Editing a minibinder against a Deinococcus c-type cytochrome

The target was a c-type cytochrome from Deinococcus, possibly a single domain of it.

Target sequence: MAGKFTYAASCAGCHGQEGQGGVGPALTDADGPKSWTLDQFTATLREGRTPERELSLAMPRFSKEQLTDSDVTNIYRHIKTLN

Starting binder sequence: MNFLERMKIFLKRRGFSDKDAKEAARLVKKEFSKYADSEKIDQLPDKNLERIAHTVRVHEERKRRQ

All structures and effects on binding described here were computed, not measured, and reflect how a predictive model judged each interface.

1. With p.Leu44Tyr, the binder was far less likely to bind, by the model, and the starting design remained the parent sequence. Leu44, in the loop between binder helices 3 and 4, had rested against target Cys14 and Val23. With tyrosine there, the model could not place the binder reliably. The larger, rigid ring and its polar hydroxyl may have fitted poorly against this nonpolar patch.

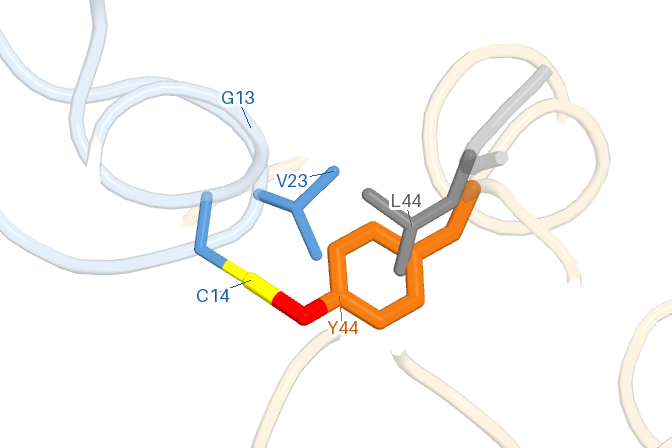
The p.Leu44Tyr edit near target Gly13, Cys14 and Val23, with the old side chain in gray, the new one in orange and target residues in blue. The close-ups each come from a single predicted structure, whose polar contacts are dashed; some don't hold up in repeat predictions, and the text doesn't count them.

2. The edit p.Leu44Ala came out far behind in the prediction and was dropped. Alanine gave up the leucine's contacts with target Cys14 and Val23 and made no consistent ones of its own, although binder Asn48 now leaned on Cys14. In this sequence background, a methyl group apparently covered too little of the patch.

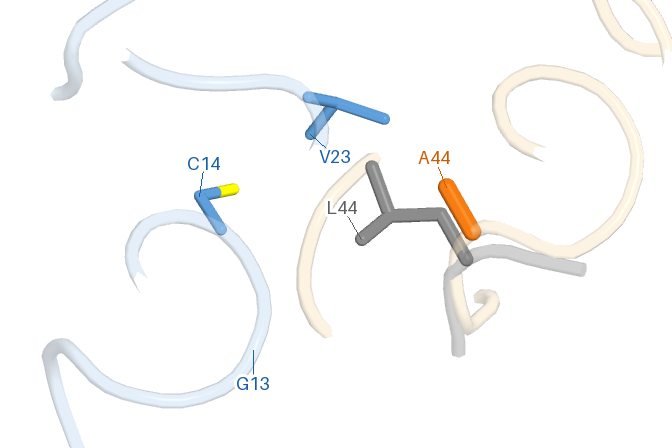
Binder edit p.Leu44Ala beside target Gly13, Cys14 and Val23.

3. Together, p.Val56Ile and p.Arg62Lys had a positive predicted effect, and both entered the parent sequence. In binder helix 4, Ile56 lay against target Leu57 as valine had, while position 62 had no lasting target contact with either side chain. Isoleucine's extra carbon might have improved the hydrophobic fit, but neither edit was tested alone, so the credit could not be assigned.

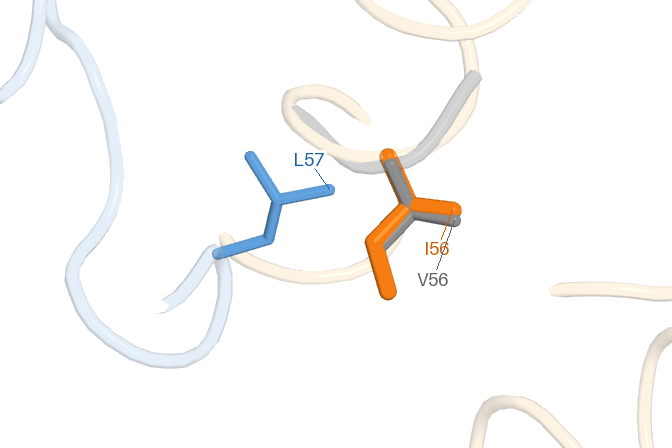
The p.Val56Ile edit next to target Leu57.

4. A variant carrying p.Tyr35Lys and p.His59Trp was far inferior by the score and was discarded. Tyr35 in binder helix 2 had covered target Val23, Gly24 and Pro25, and His59 in helix 4 had met target Leu57. No dependable arrangement of the complex emerged afterward. Lysine removed a flat ring suited to lying over glycine and proline, while tryptophan added bulk; either could have been responsible.

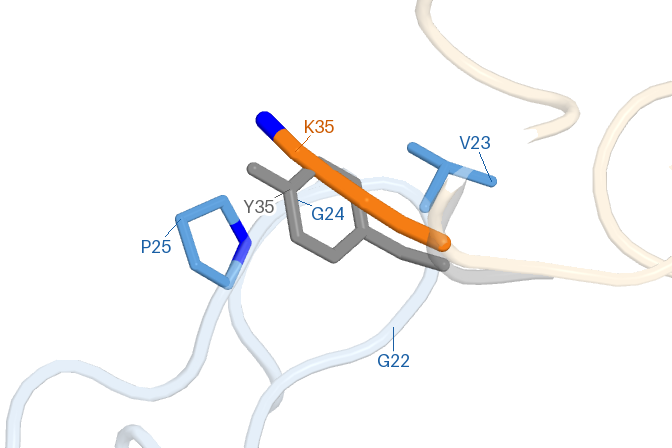
The p.Tyr35Lys edit, overlaid on the earlier design's pose, with target Gly22, Val23, Gly24 and Pro25.

5. Combining p.Phe32Leu with p.Asn48Leu had a strongly negative predicted effect, so the parent sequence stayed unchanged. Phe32 in binder helix 2 had bridged target Val23 and Ala58, whereas Asn48 in helix 4 had only grazed target Gly13 and Cys14. The variant's position on the target was uncertain. Loss of the aromatic ring, the polar amide or both could have explained the result.

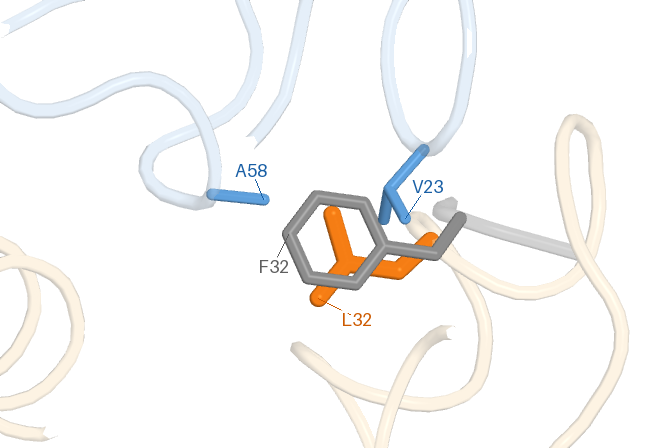
Binder edit p.Phe32Leu with target Val23 and Ala58.

6. The pair p.Lys40Tyr and p.Thr55Gln left the binder much less likely to bind, by the model, and was not kept. Lys40 in binder helix 3 had touched target Gly22. Thr55 in helix 4 had sat against target Pro60 and Arg61, hydrogen-bonding to the Arg61 backbone. The model found no convincing placement for the variant. Glutamine may have been too long to reproduce that bond, though the new tyrosine could also have interfered.

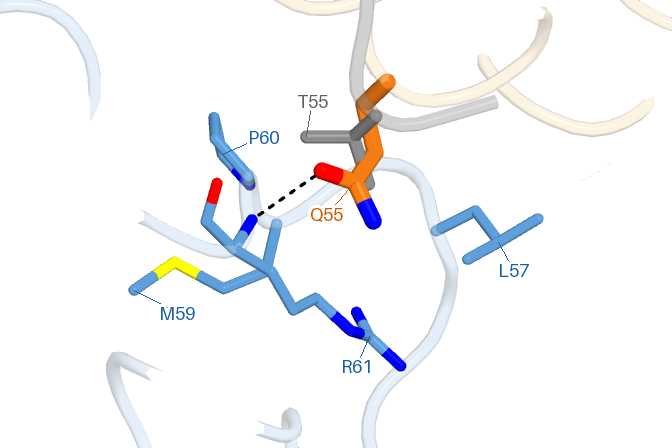
The p.Thr55Gln edit among target Leu57, Met59, Pro60 and Arg61.

7. On its own, p.Phe32Trp fell far behind the parent sequence in the prediction and was rejected. Tryptophan preserved the contacts with target Val23 and Ala58 and added a hydrogen bond to the Ala58 backbone, so the contacts did not explain the loss. The larger ring possibly strained the fit. An additional hydrogen bond was no guarantee of a better interface.

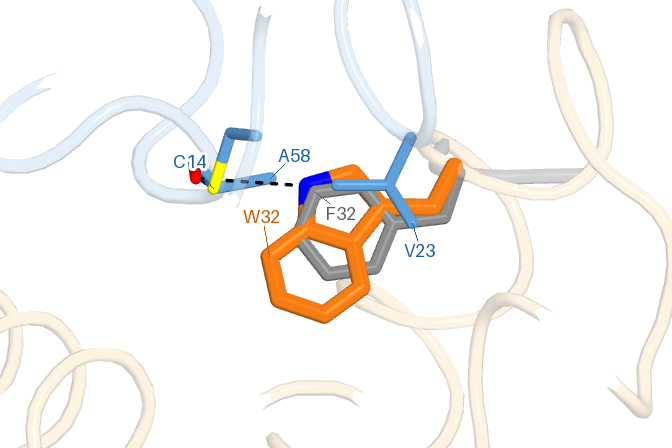
Binder edit p.Phe32Trp near target Cys14, Val23 and Ala58.

8. The p.Arg51Asp variant was superior by the score and became the parent sequence. Like arginine, aspartate at this helix 4 position lay against target Pro60 and Phe62. Elsewhere, binder Leu44 reached target Gly13 and binder Asn48 settled against target Cys14. Binder Lys47 lost its hydrogen bond to the target Ala9 backbone, and binder Ile52 left target Ala58. The shorter, oppositely charged side chain may have let the binder seat itself differently, but size and charge could not be separated.

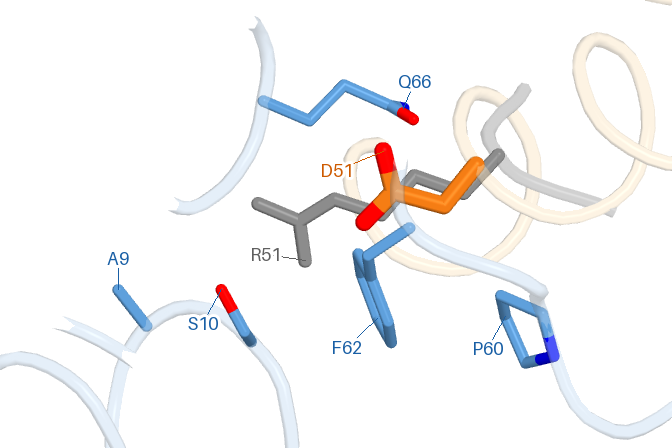
The p.Arg51Asp edit with target Ala9, Ser10, Pro60, Phe62 and Gln66.

9. For p.Glu31Phe, the predicted effect was strongly negative, and glutamate was retained. Glu31 in binder helix 2 had contacted target Ser56 and Ala58; after the edit, the model could not settle on a binding geometry. A flexible, charged side chain probably suited the neighbourhood of the polar serine better than a rigid hydrophobic ring did.

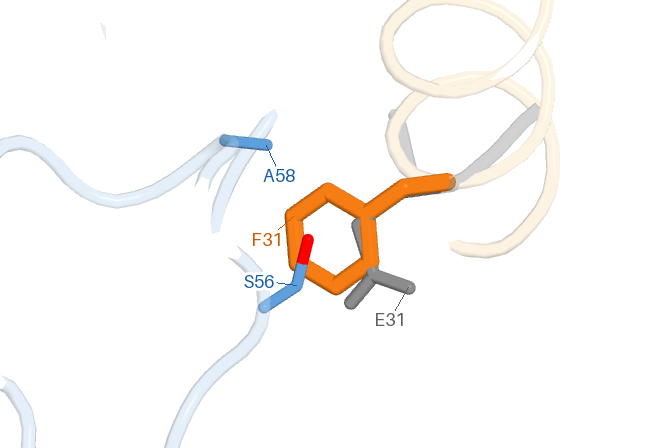
The p.Glu31Phe edit, superimposed on the earlier design's pose, beside target Ser56 and Ala58.

10. Introducing p.Phe32Ser made the binder far less likely to bind, by the model, and the edit was set aside. Where phenylalanine had spanned target Val23 and Ala58, serine merely brushed Val23. A small polar group presumably could not supply the hydrophobic surface needed between those target loops. Taken with the tryptophan variant, this suggested a narrow tolerance for size and shape.

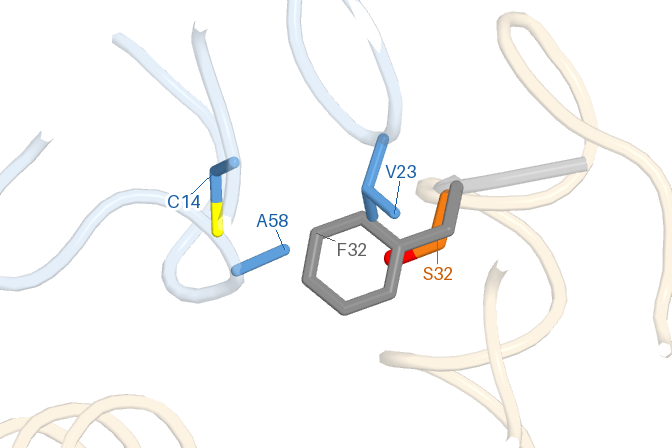
Binder edit p.Phe32Ser alongside target Cys14, Val23 and Ala58.

11. The edit p.Pro45Asn was inferior by the score and was not carried forward. Pro45, in the binder loop before helix 4, had only skimmed target Gly13. Asparagine made no consistent contact, and binder Asn48 also lost its hold on target Cys14. Because proline restricts backbone rotation, it may have mattered mainly by shaping the loop and positioning nearby residues.

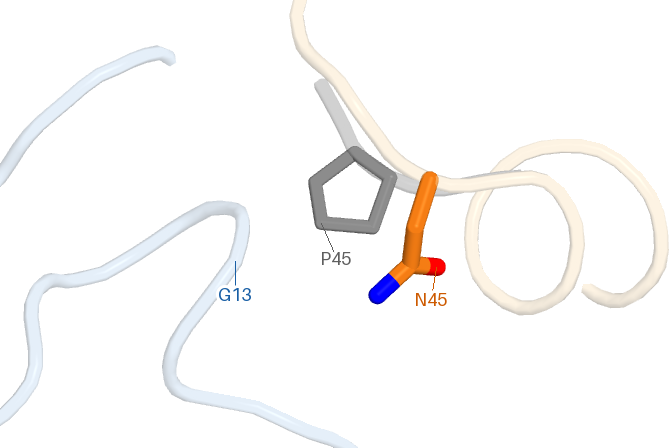
The p.Pro45Asn edit near target Gly13.

12. With p.Tyr35Arg and p.Leu44Tyr, the variant came out far behind in the prediction, and neither edit was kept. Binder Tyr35 had lain across target Val23, Gly24 and Pro25, and binder Leu44 against target Gly13, Cys14 and Val23. The new complex was too uncertain for its contacts to be read. Tyr44 alone had been damaging in the starting design, so this result said little about Arg35 itself.

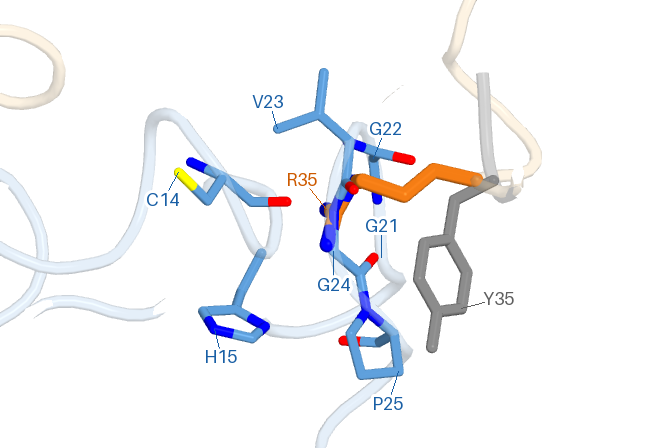
The p.Tyr35Arg edit, placed on the earlier design's pose, with target Cys14, His15 and Gly21 through Pro25.

13. A large negative predicted effect followed p.Ala36Gln, leaving the parent sequence as it was. Ala36, in the loop after binder helix 2, had nestled against target Val23, and the glutamine variant could not be positioned with confidence. The close approach to valine probably left room for a methyl group but not for a long polar side chain.

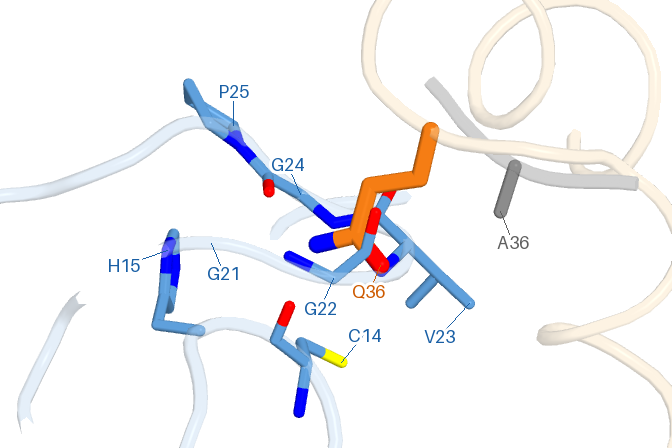
The p.Ala36Gln edit, overlaid on the earlier design's pose, near target Cys14, His15 and Gly21 through Pro25.

14. Applied to the current parent sequence, p.Leu44Ala came out about level in the prediction and was not adopted. Alanine lost the leucine's contacts with target Gly13, Cys14 and Val23. However, binder Pro45 and Asn48 now met Gly13, and Asn48 hydrogen-bonded to the backbone of target Ser10, perhaps compensating. The same edit had been very costly before binder positions 51, 56 and 62 changed, so its effect depended on the surrounding sequence.

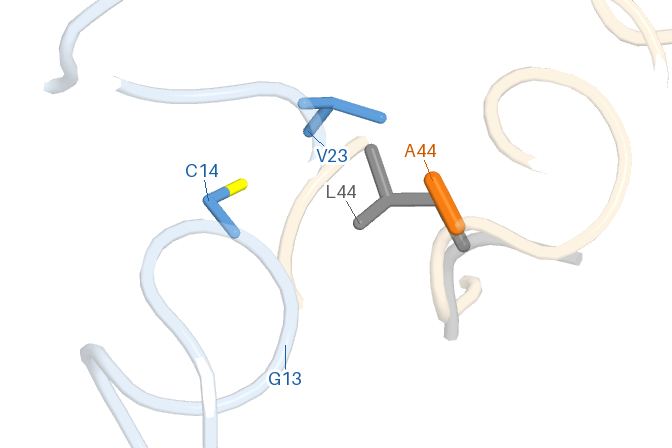
Binder edit p.Leu44Ala with target Gly13, Cys14 and Val23.

15. The combination of p.Phe32Ile and p.Lys40Arg was greatly inferior by the score and was dropped. Ile32 still touched target Val23 but no longer reached target Ala58, which binder Ile52 now contacted. Arg40 met target Gly22 just as lysine had. Loss of the aromatic bridge would have fitted the other results at position 32, although a cost from arginine could not be excluded.

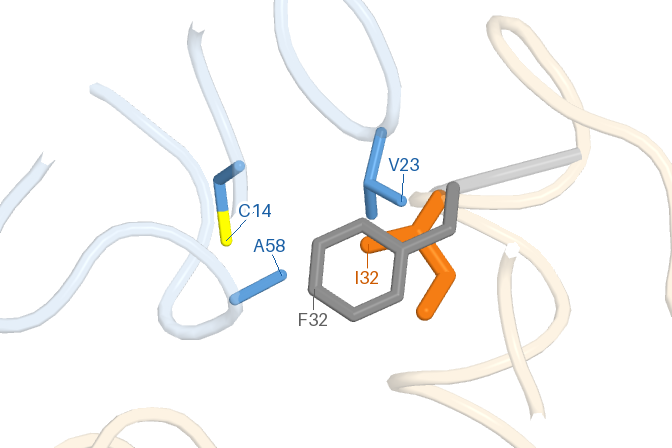
The p.Phe32Ile edit beside target Cys14, Val23 and Ala58.

16. After p.Leu44Val, the binder was more likely to bind, by the model, and this variant became the parent sequence. Valine stayed against target Val23 while releasing target Gly13 and Cys14. Binder Ile41 joined it on Val23, binder Pro45 closed onto Gly13, and binder Asn48 hydrogen-bonded to the target Ser10 backbone. Valine may have been small enough to let its neighbours approach, as alanine had, yet large enough to keep a hydrophobic contact of its own.

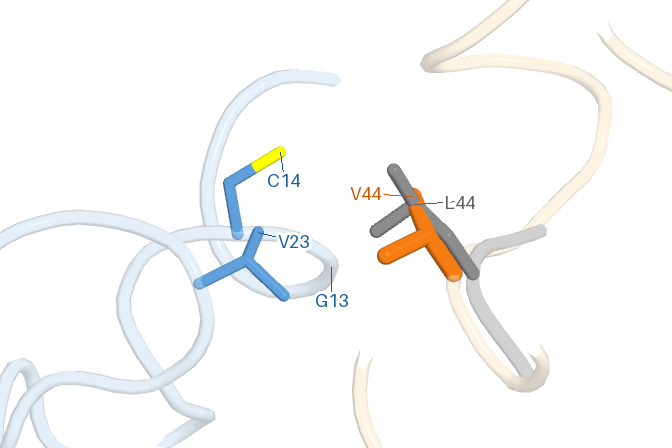
Binder edit p.Leu44Val near target Gly13, Cys14 and Val23.

17. The predicted effect of p.Lys47Val was roughly neutral, and lysine stayed. In binder helix 4, Lys47 had made only glancing contact with target Ala9 and Ser10, and valine just grazed Ala9. With so little involvement in the interface, this position apparently had little need of its length or charge.

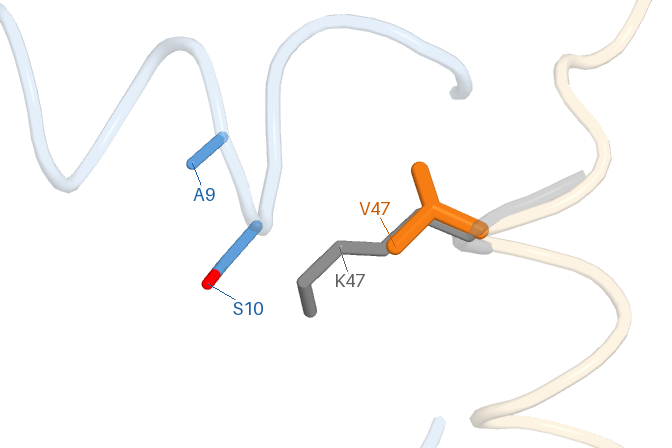
The p.Lys47Val edit next to target Ala9 and Ser10.

18. The p.Ile52Met variant came out behind in the prediction and was not retained. Methionine in binder helix 4 kept the isoleucine's contacts with target Ala58 and Pro60. Binder His54 gained contact with target Gln66, but binder Ile56 parted from target Leu57. The longer, more flexible side chain may have shifted the helix away from that hydrophobic pairing.

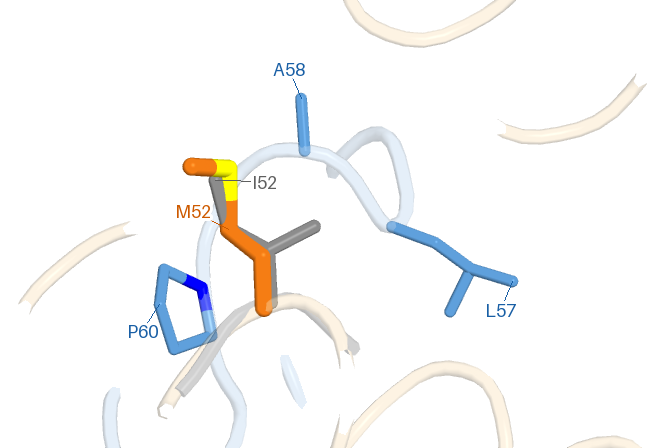
Binder edit p.Ile52Met with target Leu57, Ala58 and Pro60.

The best design overall was variant 16, which carried p.Leu44Val, p.Arg51Asp, p.Val56Ile and p.Arg62Lys. It came out far ahead of the starting design in the prediction, with a confidently modelled interface.

Final binder sequence: MNFLERMKIFLKRRGFSDKDAKEAARLVKKEFSKYADSEKIDQVPDKNLEDIAHTIRVHEEKKRRQ

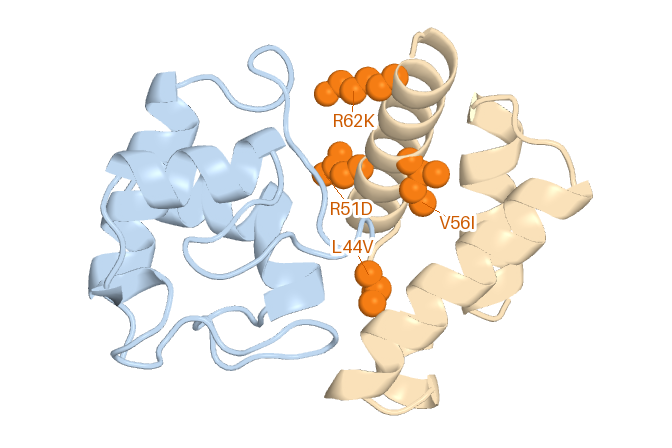
The whole final complex, with the target in pale blue, the binder in pale orange and side chains that differ from the start as orange spheres.

Against this target, the predictions favored a closely fitted, largely nonpolar surface centred on target Val23 and Ala58. Binder Phe32 bridged them, supported by binder Tyr35, Ala36, Ile41 and Val44 on the valine side and Val28 and Glu31 on the alanine side. Single edits favored phenylalanine at 32, a small residue at 36 and glutamate over an aromatic ring at 31. In the binder loop, compact Val44 and rigid Pro45 appeared to help Asn48 reach target Cys14 and the Ser10 backbone.

Binder helix 4 followed the target stretch from Leu57 to Phe62. There the predictions preferred aspartate to arginine at binder position 51 and isoleucine to methionine at 52. Binder Thr55 hydrogen-bonded to the target Arg61 backbone, and binder Ile56 and His59 covered target Leu57. The evidence for keeping these last three binder residues, like that for Tyr35, Lys40 and Asn48, came only from paired edits, while position 47 tolerated valine.

The predictions argued against adding aromatic bulk at binder positions 31, 32 or 44, shrinking Phe32, lengthening Ala36 or giving up Pro45. They favored side chains sized to let their neighbours reach the target as well.